The target is a PTS EIIA type-2 domain-containing protein from Enterobacterales.

Target sequence: MSIFSTEMIVLHLDARDKQDALMQLAKRIEAAGKLQVGGFDNFMLSLNKREEEFSTAVGYDYAIPHGKSDAVAVPAVAYAHLTQPILWDEEDEDWVENLFMIAVPAASAGDEHIKILTKLATAIMDDDFREHISQAKEPNQVIDIIEKFTS

Starting minibinder: QLSPEVLEAIDDYLSFVRKMRARIIRRAGDGDDDDSDRMRRALRKFPRIIQSELEEFIAEDLAQ

A model of the two together, with the target as the first chain:
């Protein structure tokens, strides 16, 4: 699966707040070559616009920030484990320690975006998935776990 | 007139909902309430997120 790479797995993301976490993880997607040249600011706008609609916190200390944008060149999924909990949704008081960031091109966003979301949702709700993720020590282990539970 | 891609996305969402329903039924039979509040939150949050994206996809498809 080409939508994951070790460059986009951050096992110890030290972020000050929600915006900082979004920015650092989006930088990993950019560094992996998944954005159009010069597309970082537009991708960040798409992430922030989505979060403003309603929070992407999903329970179990997970959030799934996502952006669909012409700034995305190829689909990508990034993962971060935060070194400290971050308040993701003030209204519901949702604190998160795990992030899955999803980037999809606007032209192919529809069915692929839904497939990624439903597969990740099914995995995150599985106790075994969360246990394996919490035990991962290296980026390759995270990718293997995600692929096992989303195949 | 919905495209085959939209119909597939709807089927993917329905499959997810069916899996969530099965998980609820299994946990009720097990009597495992330690994670019940966490599961209830996820059951509220995930469908809202996925449904919102599906609604956008449908609207875009109908506008073409």

All structures and binding outcomes here are computed predictions, and none has been measured.

Would you expect Arg38→Trp with Lys45→Arg to help this binder engage the target? In the starting design, our first template, Arg38 hydrogen-bonds to the backbone of target Tyr60, while Lys45 touches target Val58 and forms salt bridges with Asp89, Asp92 and Asp94.

No, the pair is predicted to hinder engagement. Trp38 rests against target Gly59 and Tyr60 without the hydrogen bond, and Arg45 gains a bond to the Ala57 backbone but loses Asp89. Either loss could matter, and the template stays.

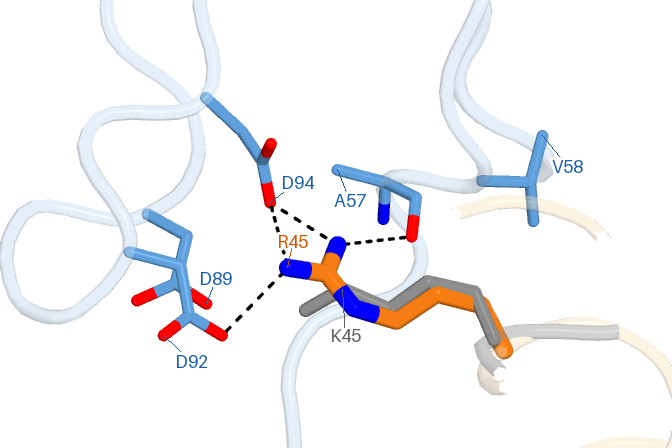
Lys45→Arg near target Asp89, Asp92 and Asp94, with the old side chain gray, the new one orange and target residues blue. Dashes in these pictures mark polar contacts in a single prediction; only those that persist from model to model count as bonds in the text.

Is Ala42→Ser favourable or unfavourable for binding? Ala42, in the binder's second helix, lies against target Tyr60 and Met125.

Favourable, by prediction, so this becomes the template. Ser42 keeps both neighbours and hydrogen-bonds to the backbone of target Val58, while the backbone of binder Met39 gains a bond to target Tyr60. A small hydroxyl probably anchors this target loop without crowding it.

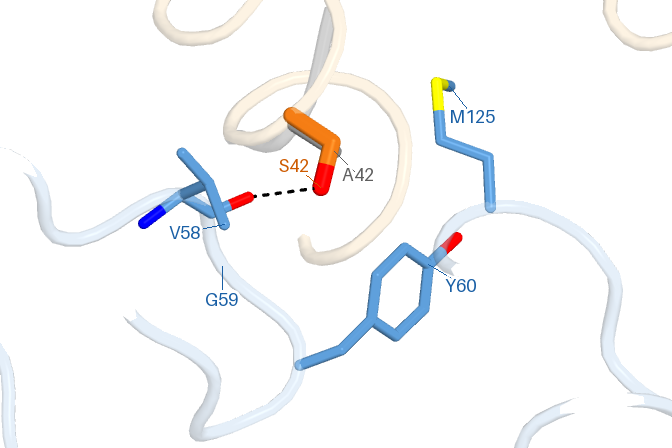
Ala42→Ser beside target Val58, Tyr60 and Met125.

What's the binding outcome of Ile50→Phe? The binder's Ile50 sits against Leu117 and Thr118 on a target helix.

A large predicted reduction. Phe50 also reaches target Ile114 and Ala121, but binder Glu53 loses target His113, and binder Asp12 its salt bridge to Lys115. The ring may be too bulky, disturbing the fit nearby.

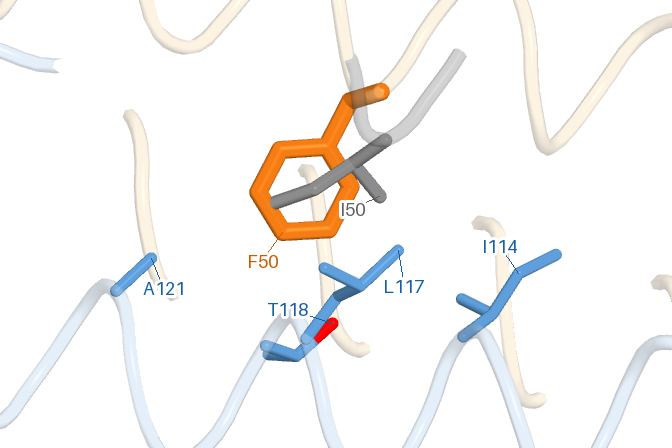
Ile50→Phe with target Ile114, Leu117, Thr118 and Ala121.

Would you expect Phe46→Tyr to help? Binder Phe46 nestles among the target's hydrophobic Val58, Ile64, Ala121, Ile124 and Met125.

No, it should hinder engagement greatly, according to the prediction. Tyr46 loses Ile64, and its hydroxyl finds no hydrogen-bond partner on the target. Burying an unpaired polar group is a likely cost.

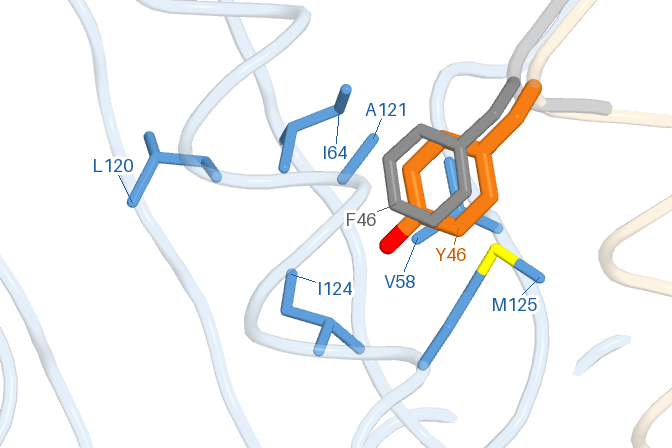
Phe46→Tyr among target Val58, Ile64, Ala121, Ile124 and Met125.

Are Arg23→Pro and Glu53→Asp together favourable or unfavourable? In the binder's first helix, Arg23 bonds to the target's Met125 backbone and pairs with Asp126. Binder Glu53 hydrogen-bonds to target His66 and touches His113 and Leu117.

Strongly unfavourable, as modelled. Pro23 has no lasting target contact, whereas Asp53 keeps the old partners and adds bonds to target Arg50 and His113. Proline can disrupt a helix, which makes it the likelier culprit, though this trial cannot separate the changes.

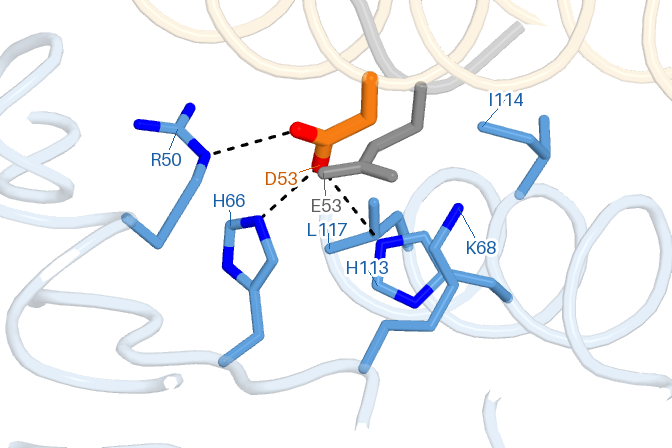
Glu53→Asp near target Arg50, His66, His113 and Leu117.

What's the binding outcome of Phe46→Met? The template still has Phe46 in the target's hydrophobic pocket, reaching Ile64.

A predicted reduction, though milder than with tyrosine. Met46 keeps target Val58, Ala121, Ile124 and Met125 but also misses Ile64. Its flexible chain suits the nonpolar surroundings, yet probably fills them less well than phenylalanine.

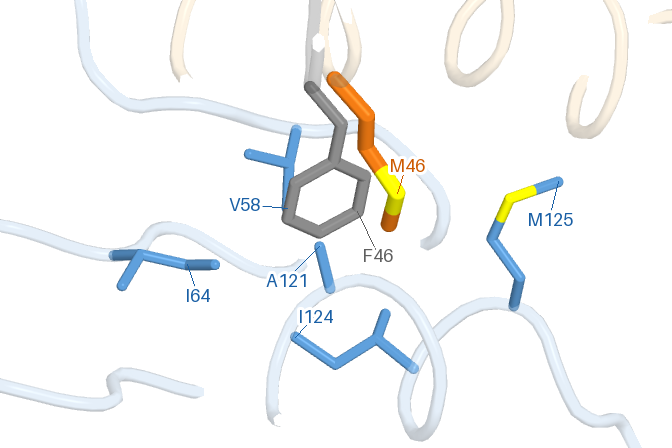
Phe46→Met with target Val58, Ile64, Ala121, Ile124 and Met125.

Would you expect Lys45→Tyr with Ser52→Ala to help? Binder Lys45 pairs with the target's Asp89, Asp92 and Asp94, and Ser52 touches target Phe54.

No, computed binding is much poorer. Ala52 still meets Phe54, while Tyr45 trades the salt bridges for a hydrogen bond to Asp94. Removing a positive charge from this acidic patch is a plausible cause, although neither change is tested alone.

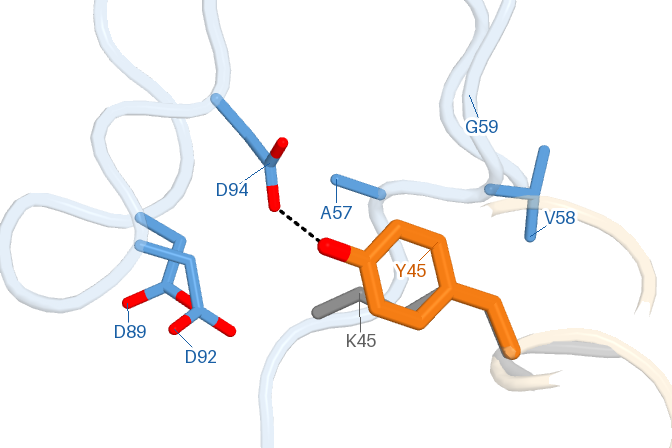
Lys45→Tyr facing target Asp89, Asp92 and Asp94.

Is Phe46→Ser favourable or unfavourable? The binder's ring spans the space between target Val58, Ile64 and the helix carrying Ala121 and Ile124.

Very unfavourable, the prediction says. The variant cannot be placed reliably on the target, so its contacts are unknown. A small polar side chain would presumably leave the pocket largely empty.

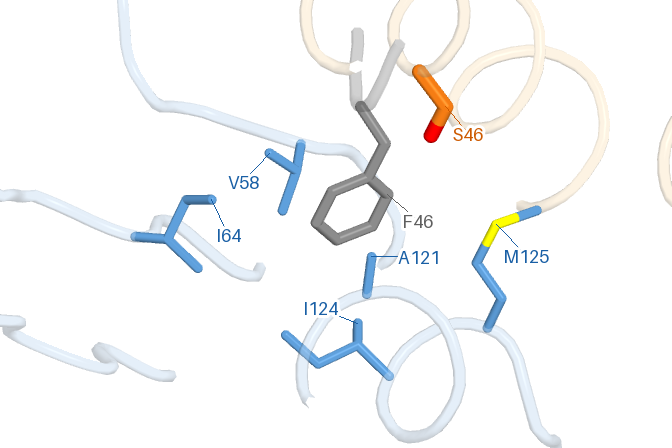
Phe46→Ser laid onto the earlier design's pose, near target Val58, Ile64, Ala121, Ile124 and Met125.

What's the binding outcome of Ser42→Thr with Phe57→Met? Binder Ser42 bonds to the target's Val58 backbone and touches Tyr60 and Met125, while Phe57 covers target Gly110 and Asp111.

A reduction in predicted binding. Thr42 keeps the hydrogen bond but loses Tyr60, and Met57 exchanges Asp111 for Ile114. The added methyl may crowd the loop, or the ring may be missed.

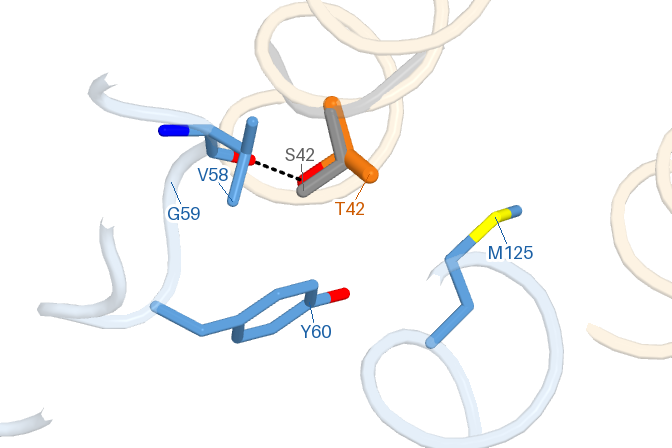
Ser42→Thr beside target Val58, Tyr60 and Met125.

Would you expect Asp32→Arg with Pro47→Ala to help? Asp32 lies in the loop between the binder's helices and Pro47 within the second helix. Neither holds a contact with the target.

Yes, the pair is predicted to help greatly, and it joins Ser42 in the new template. The new residues make no lasting target contact either, and small shifts elsewhere, such as binder Met39 meeting target Met125, do not explain the gain. Replacing proline may steady the helix that carries Phe46, and arginine may relieve repulsion in the binder's acidic loop. Neither change can be credited alone.

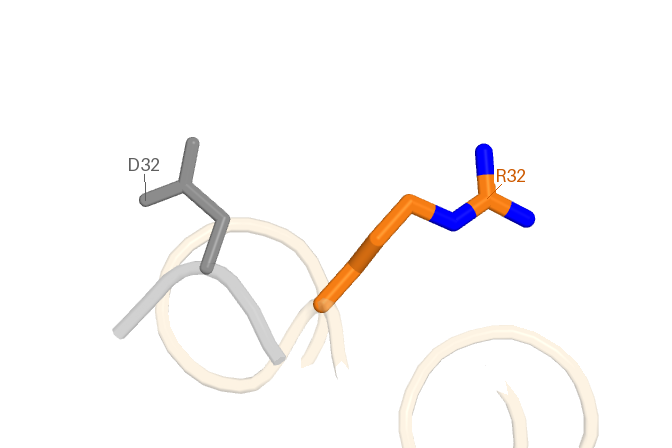
Asp32→Arg, with no target residue close enough to be drawn.

Are Met20→Arg and Lys45→Arg together favourable or unfavourable? In this template, binder Met20 leans on target Met125, and Lys45 touches target Val58 and pairs with Asp92 and Asp94.

Strongly unfavourable, as computed. Arg45 preserves those contacts, but Arg20 only grazes target Met125 and Asp126. Suspicion falls on position 20, where a charge replaces a nonpolar contact.

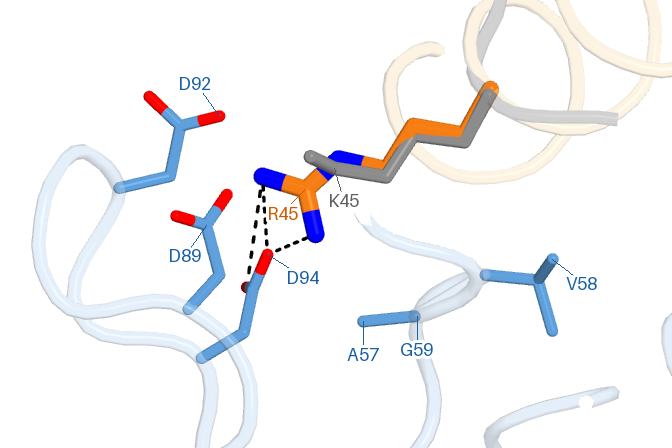
Lys45→Arg near target Val58, Asp92 and Asp94.

What's the binding outcome of Met20→Arg alone? The binder's methionine again starts out against target Met125.

A large predicted reduction, so this change is enough to account for the previous result. Arg20 does touch Met125 here, but forms no salt bridge. An unpaired charge probably suits this hydrophobic surface poorly.

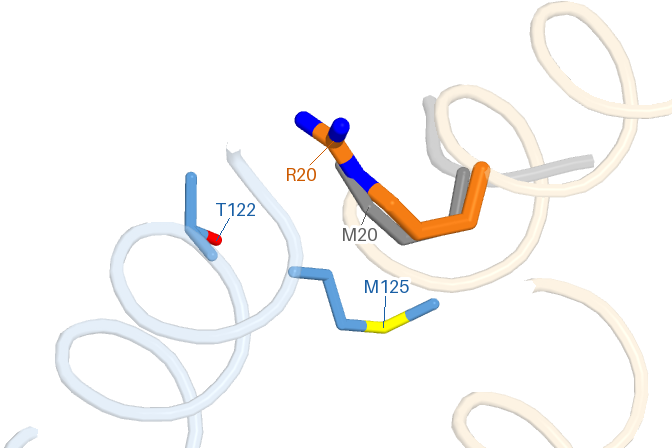
Met20→Arg beside target Thr122 and Met125.

Would you expect Lys45→Arg alone to help? Binder Lys45 lies along target Val58, its charge meeting Asp92 and Asp94.

No, predicted engagement seems unaffected, and the template keeps lysine. Arg45 retains Val58 and Asp94 while losing Asp92, so either positive side chain appears to serve. This hints that Arg38→Trp caused the first trial's setback, though the template was different then.

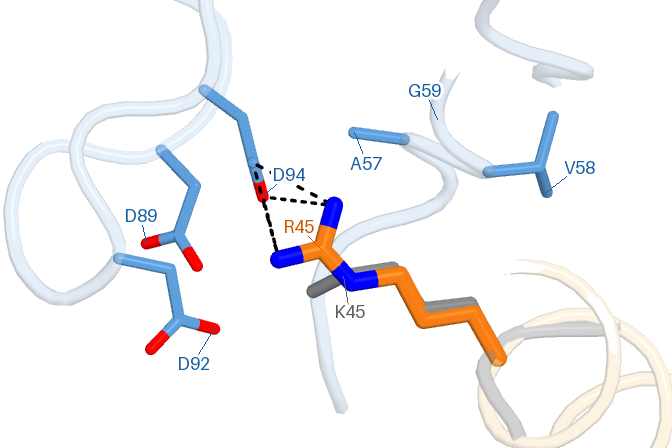
Lys45→Arg with target Val58, Asp92 and Asp94.

Is Arg48→Lys favourable or unfavourable? Binder Arg48 rests on target Phe54.

Neither; it looks neutral in the prediction and is not carried forward. Lys48 meets the same ring, which suggests that either long side chain can cover it.

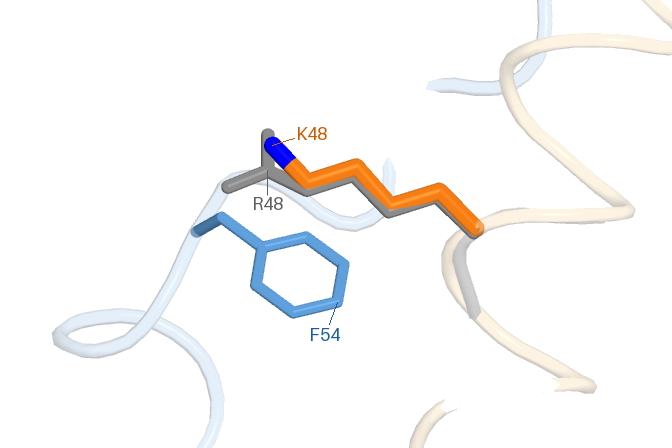
Arg48→Lys against target Phe54.

What's the binding outcome of Glu8→Asp? In the binder's first helix, Glu8 forms a salt bridge with target Lys115 but also sits near the like-charged Asp111.

No meaningful shift is predicted, and Glu8 stays. The shorter Asp8 hardly reaches either residue, so losing an attraction may be offset by losing a repulsion.

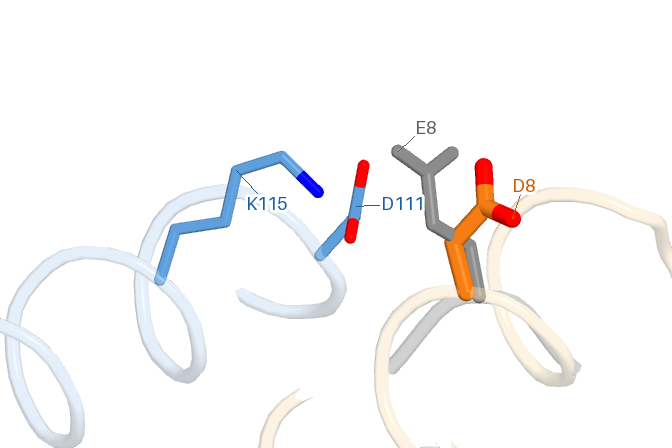
Glu8→Asp near target Asp111 and Lys115.

Would you expect Ala9→Gly to help? The methyl group of binder Ala9 touches target Ile114.

No, modelled engagement is about the same, and Ala9 stays. Gly9 only brushes target Asp111 and Ile114, suggesting that this small contact contributes little.

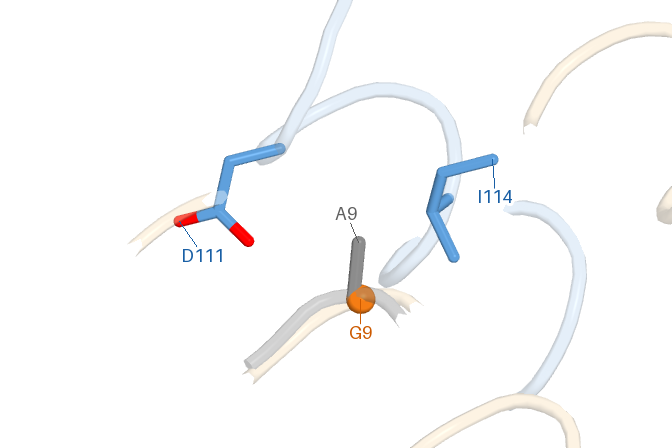
Ala9→Gly near target Asp111 and Ile114.

The best design overall carries Asp32→Arg, Ala42→Ser and Pro47→Ala. It is predicted to bind far better than the start, with a confidently modelled interface.

Final sequence: QLSPEVLEAIDDYLSFVRKMRARIIRRAGDGRDDDSDRMRRSLRKFARIIQSELEEFIAEDLAQ

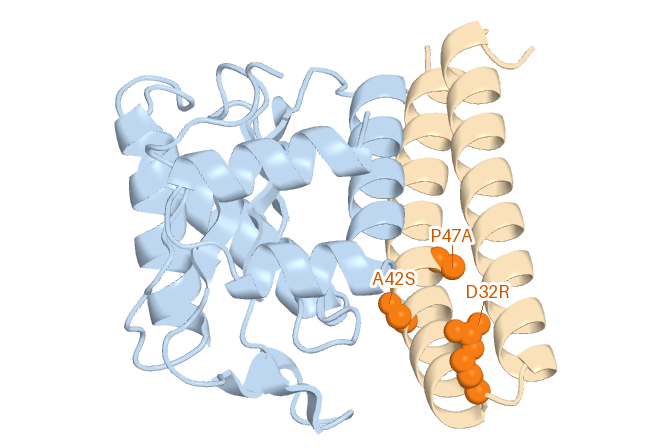
The final complex, with the target pale blue, the binder pale orange and the side chains that differ from the start as orange spheres.

For this target, the predictions favour a well-fitted hydrophobic centre. Binder position 46 does best with phenylalanine in the pocket formed by target Val58, Ile64, Ala121, Ile124 and Met125. Beside it, position 50 prefers isoleucine to a bulky ring against target Leu117 and Thr118, and position 20 prefers nonpolar methionine against target Met125.

Around that centre, they favour serine at binder position 42, bonding to the target's Val58 backbone, and lysine or arginine at 45, facing the target's aspartates. Arg32 with Ala47 is favoured as a pair, though neither is a direct contact. Positions 8, 9 and 48 tolerate the modest changes tried.

The predictions argue against tyrosine, methionine or serine at 46, phenylalanine at 50 and arginine at 20. Less certainly, because these came with other changes, they also discourage proline within the helices, tryptophan at 38 and losing the positive charge at 45.